# Designing a nanobody against a Neobacillus DUF960 protein

The target was a DUF960 domain-containing protein from Neobacillus, possibly a single domain of it: MFEKEKNRFVTRSVDSEVPIEIQVLIWDFIDELKEKRQSEMDYLQVFQLTIQDGVQVIINTQEEPLKEDCIKVTVPKNKMLSTRIWVMDDGNYSTMLFPSDY

The starting nanobody, numbered sequentially rather than by an antibody scheme: QVQLVESGGGLVQAGGSLRLSCAASGRILSTYNMGWFRQAPGKEREFVAAIHKYFDITYYADSVKGRFTISRDNAKNTVYLQMNSLKPEDTAVYYCAARRGFVLGSPVGSAAYWGQGTQVTVSS

The predicted pose of the binder on its target:
């Protein structure tokens, strides 16, 4: 699940609205979650992005099994984002999308 | 041949500052995310800070956030850790690491290369 590069896509909306720094950060987060969770990785990964005290907070959740991980990173101020992003694996491809793209 | 060499450690009073340096060989800074880890006697090695290999993105352990700053100078092939407002609890051997991952503070499994370490001792 969530195989690297050749099988990873973003929607046109995500590509235009999410800075490349944040896109790469979310894919990096996916890679590390795969290593941590292994067979317990769910096909839908939810990322809630918020800005707290001048830092980018990203909360990841999955439903089955229920898991949550949080990171706080310093990103250039003009690249910070407050939104919700999904990453979905359909068995062949992984897609980063807004919930509204679904 | 890959080498990471730390320097700048020493003895400092609580509330003081130190700057650690990590000199890297070859193209390590353009190839790997860089990080600092530390290990106190009898404890597991713990994550301190990381800097992304390409973007201006940094990540800190909660215990050092606001006090420590990781940075790099690509022209000098060197990564720095500026440590301010030092506490006795910061006493440890500090290691520079070249990491495959960036985001999660996994102490050991994500590092491709380690330095030999530099001792930091903070007296009360």
């Amino acid at each position: 699940m969530f195989e690297k590069e050749k099988n990873r896509f973003v929607t046109r909306s995500v590509d235009s609205e999410v800075p490349i720094e944040i896109q790469v950060l979310i894919w990096d987060f996916i890679d590390e979650l795969k290593e941590k969770r292994q067979s317990e990785m769910d096909y839908l990964q939810v990322f809630q992005l918020t800005i707290q005290d001048g830092v980018q907070v990203i909360i990841n959740t999955q439903e089955e099994p229920l898991k949550e991980d949080c990171i706080k990173v310093t990103v250039p101020k003009n690249k910070m984002l407050s939104t919700r992003i999904w990453v979905m694996d359909d068995g062949n491809y992984s897609t980063m999308l807004f919930p509204s793209d679904y | 041949q890959v080498q990471l060499v730390e320097s700048g450690g020493g003895l400092v009073q609580a509330g003081g500052s130190l700057r650690l340096s990590c000199a890297a060989s070859g193209r390590i800074l353009s190839t790997y995310n860089m990080g600092w880890f530390r290990q106190a006697p009898g404890k597991e090695r713990e994550f301190v800070a990381a800097i992304h290999k390409y973007f201006d993105i940094t990540y800190y352990a909660d215990s050092v956030k606001g006090r420590f700053t990781i940075s790099r100078d690509n022209a000098k092939n060197t990564v720095y850790l500026q440590m301010n407002s030092l506490k006795p609890e910061d006493t440890a051997v500090y290691y520079c690491a070249a990491r495959r991952g960036f985001v999660l503070g996994s102490p050991v499994g994500s590092a491709a290369y380690w330095g030999q370490g530099t001792q930091v001792t903070v007296s009360s």

Nothing was measured in the lab, and every structure and outcome here came from a computational prediction.

## Trial 1: F102->R

With F102->R in CDR3, the nanobody was predicted to bind much more weakly. The phenylalanine had rested against L25 on the target's helix, while its backbone hydrogen-bonded to the target's E32. The arginine variant could not be placed on the target with confidence. Acidic residues lay nearby, but the position probably needed a hydrophobic surface to cover the leucine, which a flexible, charged side chain supplies poorly. The starting design remained the template.

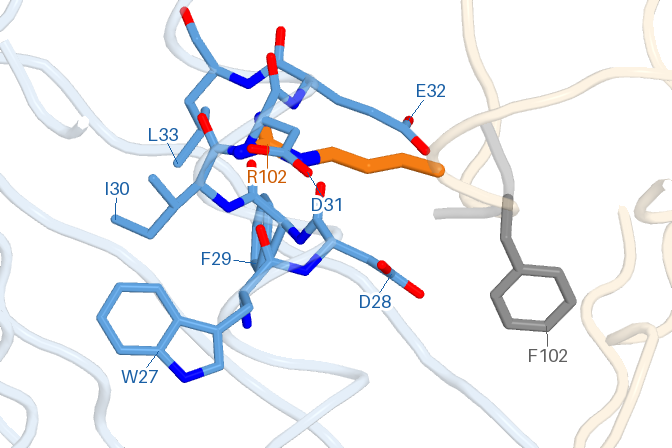
F102->R overlaid on the template's pose near target residues W27 through L33, with the old side chain gray, the new one orange and the target's residues blue. The close-ups each come from a single predicted structure, whose polar contacts are dashed; some don't hold up in repeat predictions, and the text doesn't count them.

## Trial 2: T58->A

The CDR2 change T58->A lowered predicted affinity and was dropped. T58 had made a backbone-to-backbone hydrogen bond with T74, in a target strand, and with alanine no reliable binding mode emerged. Alanine has the same backbone groups, so the contact alone did not explain the loss. The threonine side chain may have helped hold this stretch in position for pairing.

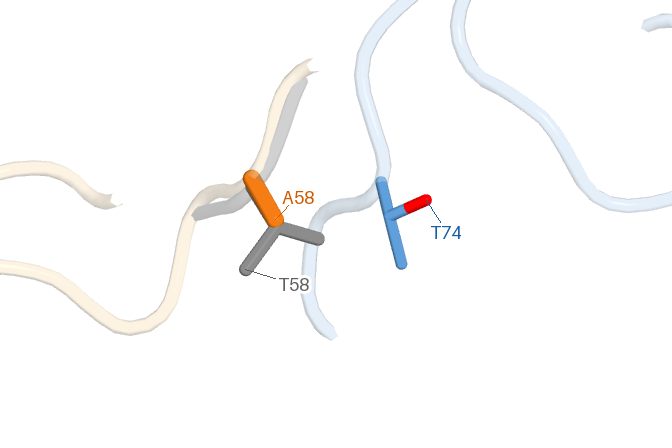
T58->A beside the target's T74.

## Trial 3: Y59->S

Y59->S, also in CDR2, gave a nanobody predicted to bind more tightly. The tyrosine had lain against the target's K72 and V73, whereas serine made a hydrogen bond to the backbone of K72. An exposed strand edge offers polar backbone groups, and a short hydroxyl side chain apparently suited them better than a bulky ring. This variant became the template.

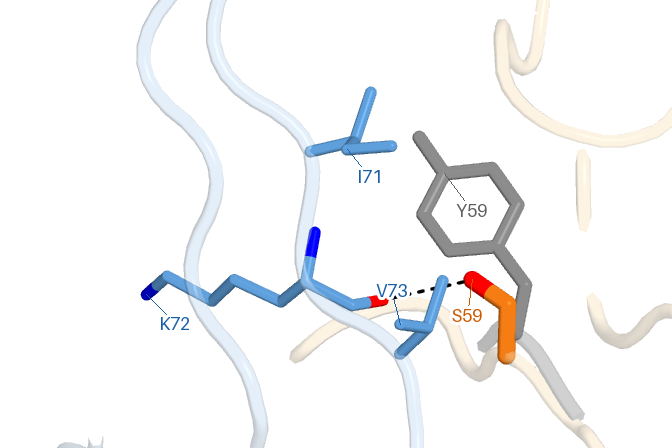
Y59->S with target residues I71, K72 and V73.

## Trial 4: K53->R

Predicted affinity was essentially unchanged by K53->R in CDR2. The lysine had no persistent contact with the target, and the arginine formed a salt bridge with the target's D28. Such a pair can return little more than it costs to strip water from the charges and immobilize a long side chain, which may have been the case here. The template kept K53.

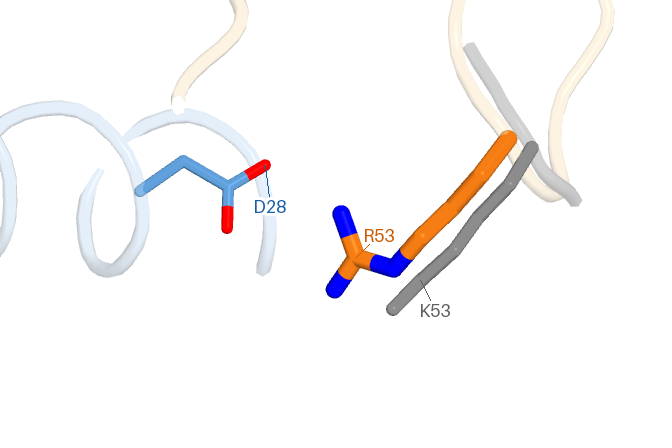
K53->R and the target's D28.

## Trial 5: L104->F

After L104->F in CDR3, the design was expected to be a stronger binder. Leucine had packed against the target's F29 and E32, with a backbone hydrogen bond to E32. Phenylalanine preserved all of this and also reached L33 and K36 on the helix and D69 on a strand. The larger ring seemed to fill space that leucine had left open, and the aliphatic stems of charged residues can make good walls for such a site. F104 joined S59 in the template.

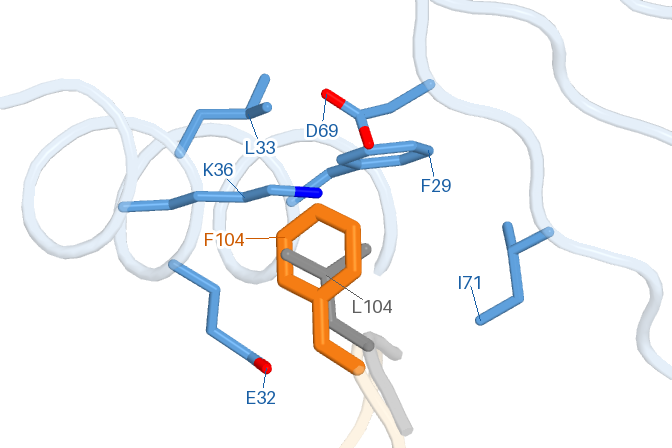
L104->F among target residues F29, E32, L33, K36, D69 and I71.

## Trial 6: V103->I

The neighboring change, V103->I, raised predicted affinity. Valine had sat against D28, F29 and E32 of the target's helix and I71 of its strand, hydrogen-bonding to E32 through the backbone. Isoleucine retained these interactions and added the target's L25. Its extra carbon probably completed the hydrophobic packing without giving up the beta-branched shape that already fitted. The template now carried S59, I103 and F104.

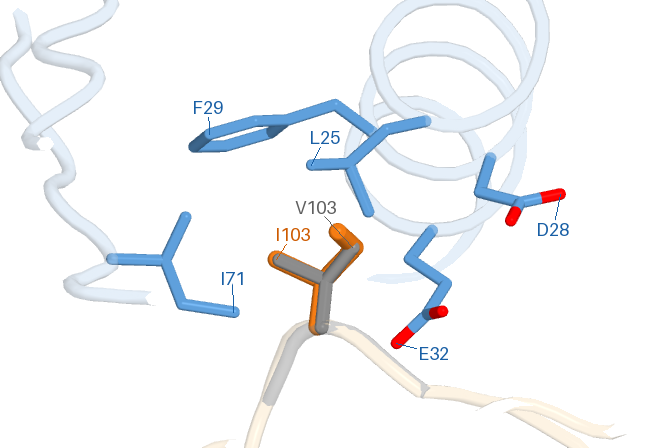
V103->I with the target's L25, D28, F29, E32 and I71.

## Trial 7: I103->W

I103->W made the nanobody far less likely to bind, by the model. Where isoleucine had nestled between the target's helix and strand, tryptophan held no consistent contact. The disturbance spread: the binder's F102 moved from the target's L25 to D28, the binder's F104 picked up L25, and in CDR2, S59 lost its hydrogen bond to the target's K72. The site evidently had room for one more carbon than valine, but not for an indole. I103 stayed.

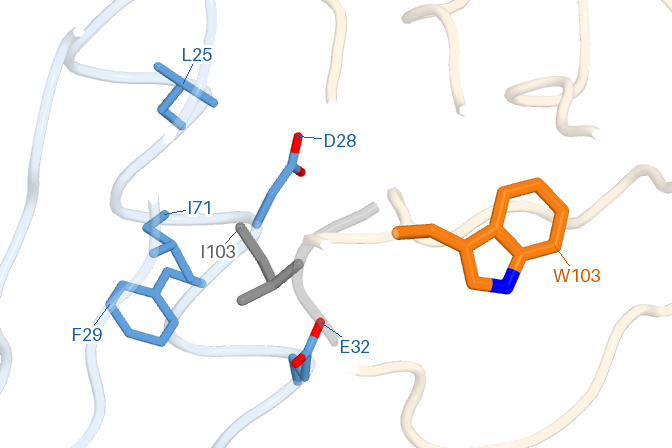
I103->W with the target's L25, D28, F29, E32 and I71.

## Trial 8: G109->E

The G109->E variant was predicted to bind about as well as the template and was not adopted. Neither residue at this CDR3 position engaged the target in a sustained way, so the added acid presumably stayed in solvent.

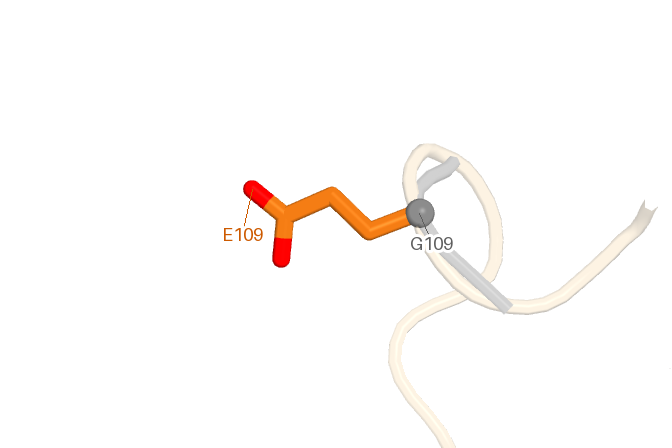
G109->E, with no target residue close enough to draw.

## Trial 9: F55->S

Predicted affinity fell sharply with F55->S in CDR2. The binder's phenylalanine had covered I20, E21 and V24 on the target's helix, and without it the complex had no dependable pose. Serine was probably too small and polar to cover the isoleucine and valine, leaving this end of the interface without its anchor. The change was discarded.

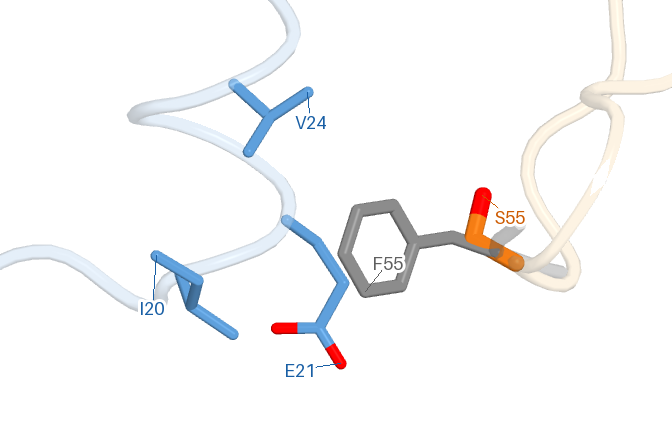
F55->S overlaid on the template's pose, with the target's I20, E21 and V24.

## Trial 10: V108->T

V108->T in CDR3 left the design neither more nor less likely to bind, by the model. Threonine has nearly the shape of valine, with a hydroxyl in place of a methyl, and neither stayed in touch with the target. The template was left as it was.

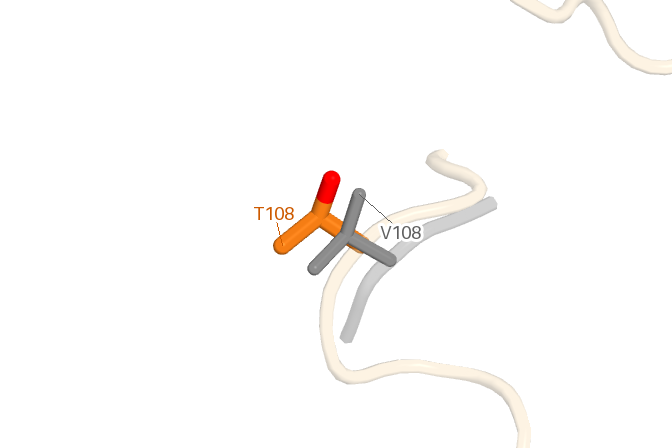
V108->T, with no target residue within drawing range.

## Trial 11: F55->Y

The F55->Y variant was expected to be a much weaker binder, and F55 was retained. Tyrosine preserved the ring that had lain on the target's I20, E21 and V24, yet the model found no convincing placement for the nanobody. The added hydroxyl may have crowded the helix or been buried without a partner. Together with the serine result, this suggested that the patch required a side chain that was both sizable and wholly nonpolar.

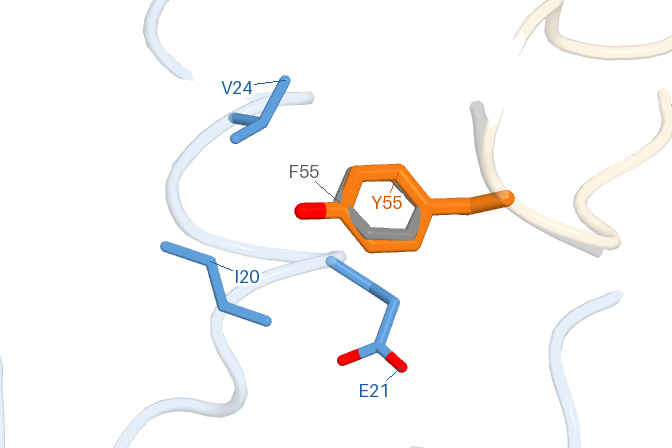
F55->Y superimposed on the template's pose beside the target's I20, E21 and V24.

## Trial 12: I28->T

In CDR1, I28->T led to much weaker predicted binding and was set aside. Neither side chain made lasting contact with the target, so there was no direct explanation. CDR3 did shift: F102 lost its backbone hydrogen bond to the target's E32 and its packing on V73, I103 left the target's L25, and the binder's R99 formed a salt bridge with E32. The binder's I28 may have supported the conformation of the contacting loops from behind.

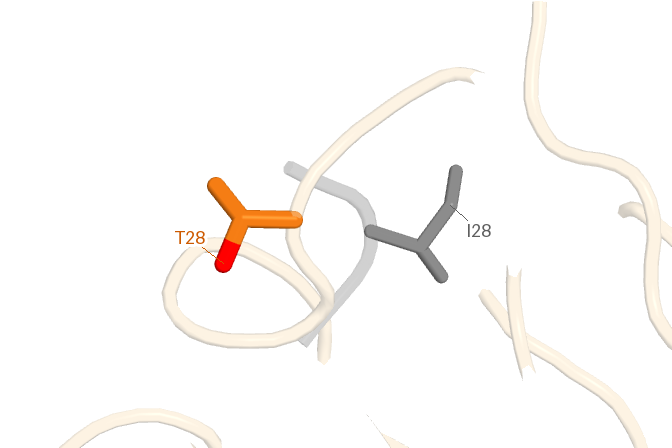
I28->T, with the earlier binder overlaid on the new pose and no target residue near enough to show.

## Trial 13: I57->N

With I57->N in CDR2, the model rated the nanobody much less likely to bind. Isoleucine had spanned E21 on the target's helix, V73 on its strand and V75 in the following loop. The asparagine variant settled into no clear pose. Its amide is similar in bulk but needs hydrogen-bonding partners, which valine side chains cannot provide. The template kept I57.

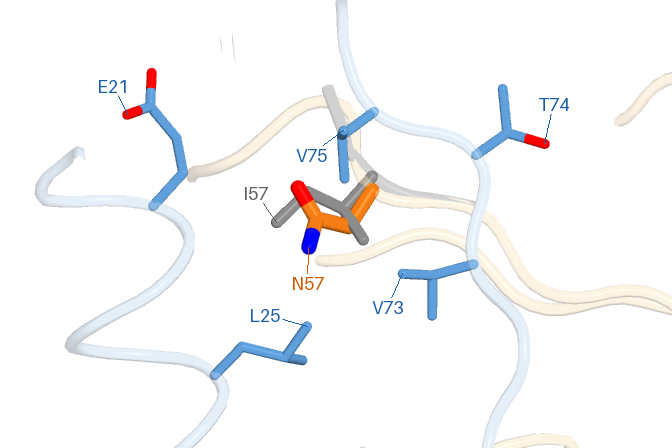
I57->N overlaid on the template's pose, with target residues E21, L25, V73, T74 and V75.

## Trial 14: D56->L

D56->L in CDR2 made no appreciable difference to predicted affinity. Aspartate and leucine both only grazed the target's T74, V75 and P76. At the rim of the interface, a hydrophobic side chain probably buried too little surface to matter, and D56 stayed.

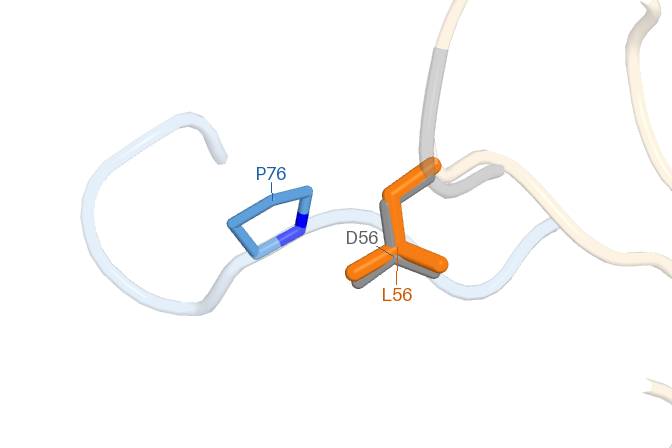
D56->L near the target's P76.

## Trial 15: T58->S

The T58->S variant was expected to bind on a par with the template, which kept its threonine. Serine maintained the backbone pairing with the target's T74. Since serine was tolerated where alanine had not been, the hydroxyl seemed to matter more than the branching methyl, perhaps by steadying the local backbone.

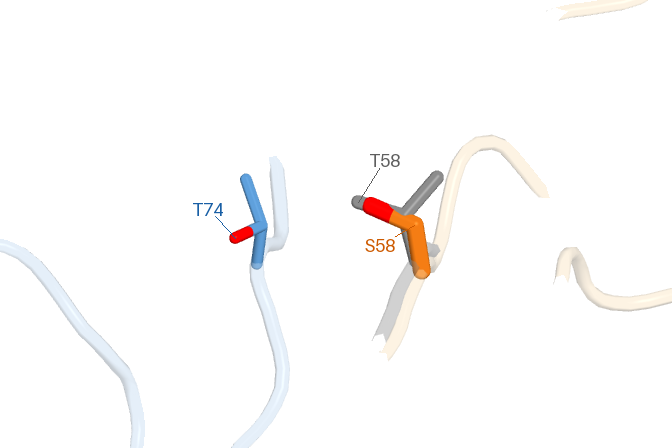
T58->S beside the target's T74.

## Trial 16: G101->D

Predicted affinity was far lower after G101->D in CDR3. Glycine had only brushed the target's E32. Aspartate formed a salt bridge with the target's K4, but it also pressed against D31 and lay close to the like charge of D28. The nanobody shifted on the target, and its H52 and F102 lost their hydrogen bonds to D28 and E32, respectively. Charge repulsion, perhaps with the loss of glycine's backbone freedom, likely outweighed the new pairing. G101 was kept.

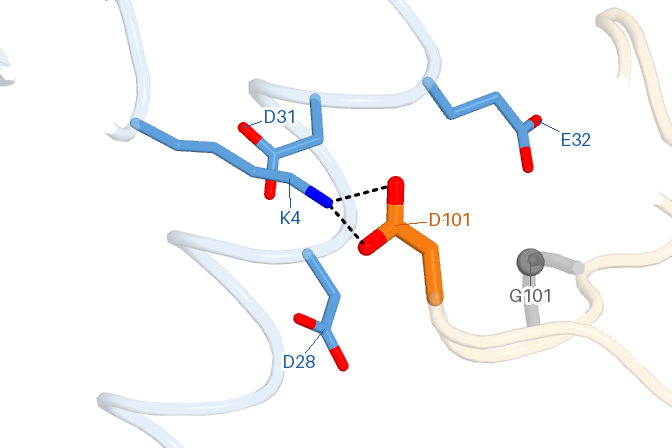
G101->D with the target's K4, D28, D31 and E32.

## Trial 17: F104->Y

F104->Y produced a design predicted to bind far more weakly, and it was not carried forward. Tyrosine touched only the target's E32 and I71, giving up the contacts that phenylalanine had made with F29, L33, K36 and D69. The backbone hydrogen bonds from binder residues 102, 103 and 104 to E32 all disappeared. A site that accepted leucine and preferred phenylalanine apparently could not accommodate a polar tip, and displacing the ring seemed to unseat its neighbors.

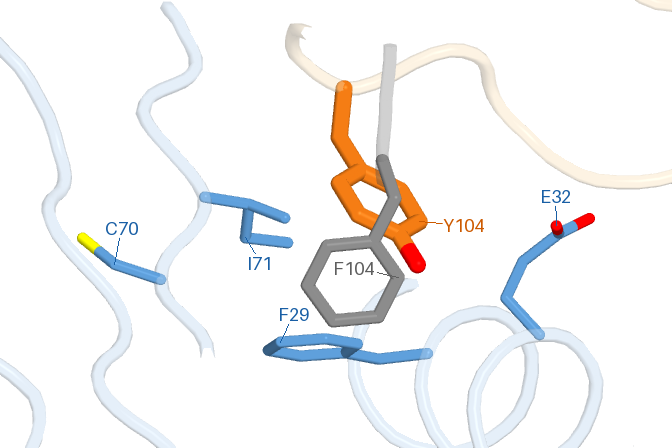
F104->Y, with the earlier binder overlaid on the new pose, near the target's F29, E32, C70 and I71.

## Trial 18: R99->E

The charge reversal R99->E in CDR3 gave what was expected to be a far weaker binder, so R99 remained. Neither residue held a contact with the target, leaving the cause uncertain. Glutamate may have been repelled at a distance by the acidic face of the target's helix, or the arginine may have helped organize CDR3.

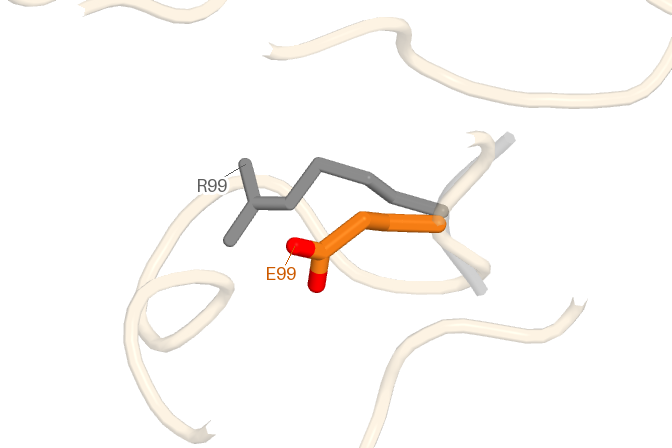
R99->E, with no target residue close enough to appear.

## What this target wants from a binder

The best design combined Y59->S, V103->I and L104->F. It was predicted to bind much more tightly than the starting nanobody, with a confidently modelled interface.

Its sequence was: QVQLVESGGGLVQAGGSLRLSCAASGRILSTYNMGWFRQAPGKEREFVAAIHKYFDITSYADSVKGRFTISRDNAKNTVYLQMNSLKPEDTAVYYCAARRGFIFGSPVGSAAYWGQGTQVTVSS

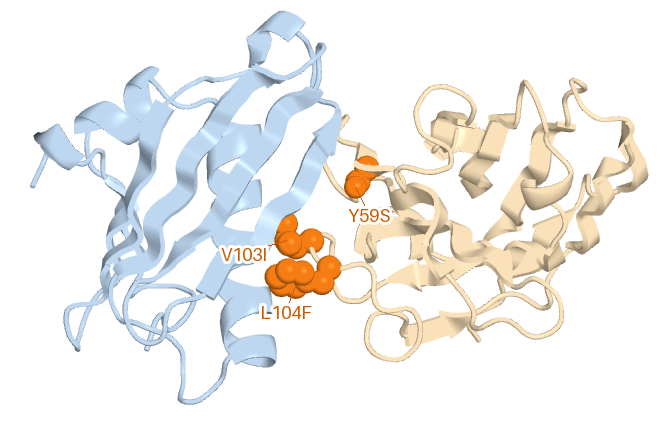
The final complex, with the target pale blue, the binder pale orange and the side chains that differ from the start shown as orange spheres.

The predictions favored closely fitted nonpolar side chains along the target's helix and the adjacent strand. In CDR3, that meant phenylalanine at 102 against the target's L25, I71 and V73, isoleucine at 103 between L25, F29 and I71, and phenylalanine at 104 reaching F29 and L33. The backbone of this segment hydrogen-bonded to the target's E32.

In CDR2, the favored residues were phenylalanine at 55 over the target's I20 and V24, and isoleucine at 57 against V73 and V75. The strand edge suited small hydroxyl residues: threonine or serine at 58, pairing through the backbone with T74, and serine at 59, bonding to the backbone of K72. The binder's H52 also hydrogen-bonded to the target's D28, and its framework K65 touched the target's V55, though neither position was varied.

The predictions argued against polar groups at the hydrophobic anchors, even a tyrosine hydroxyl at binder position 55 or 104. They also disfavored tryptophan at 103, alanine at 58, and acids at 99 or 101. A new salt bridge did not by itself raise predicted affinity. The changes tried at 53, 56, 108 and 109 were tolerated, but lack of contact was no guarantee of that, and the binder's I28 and R99 were best left in place.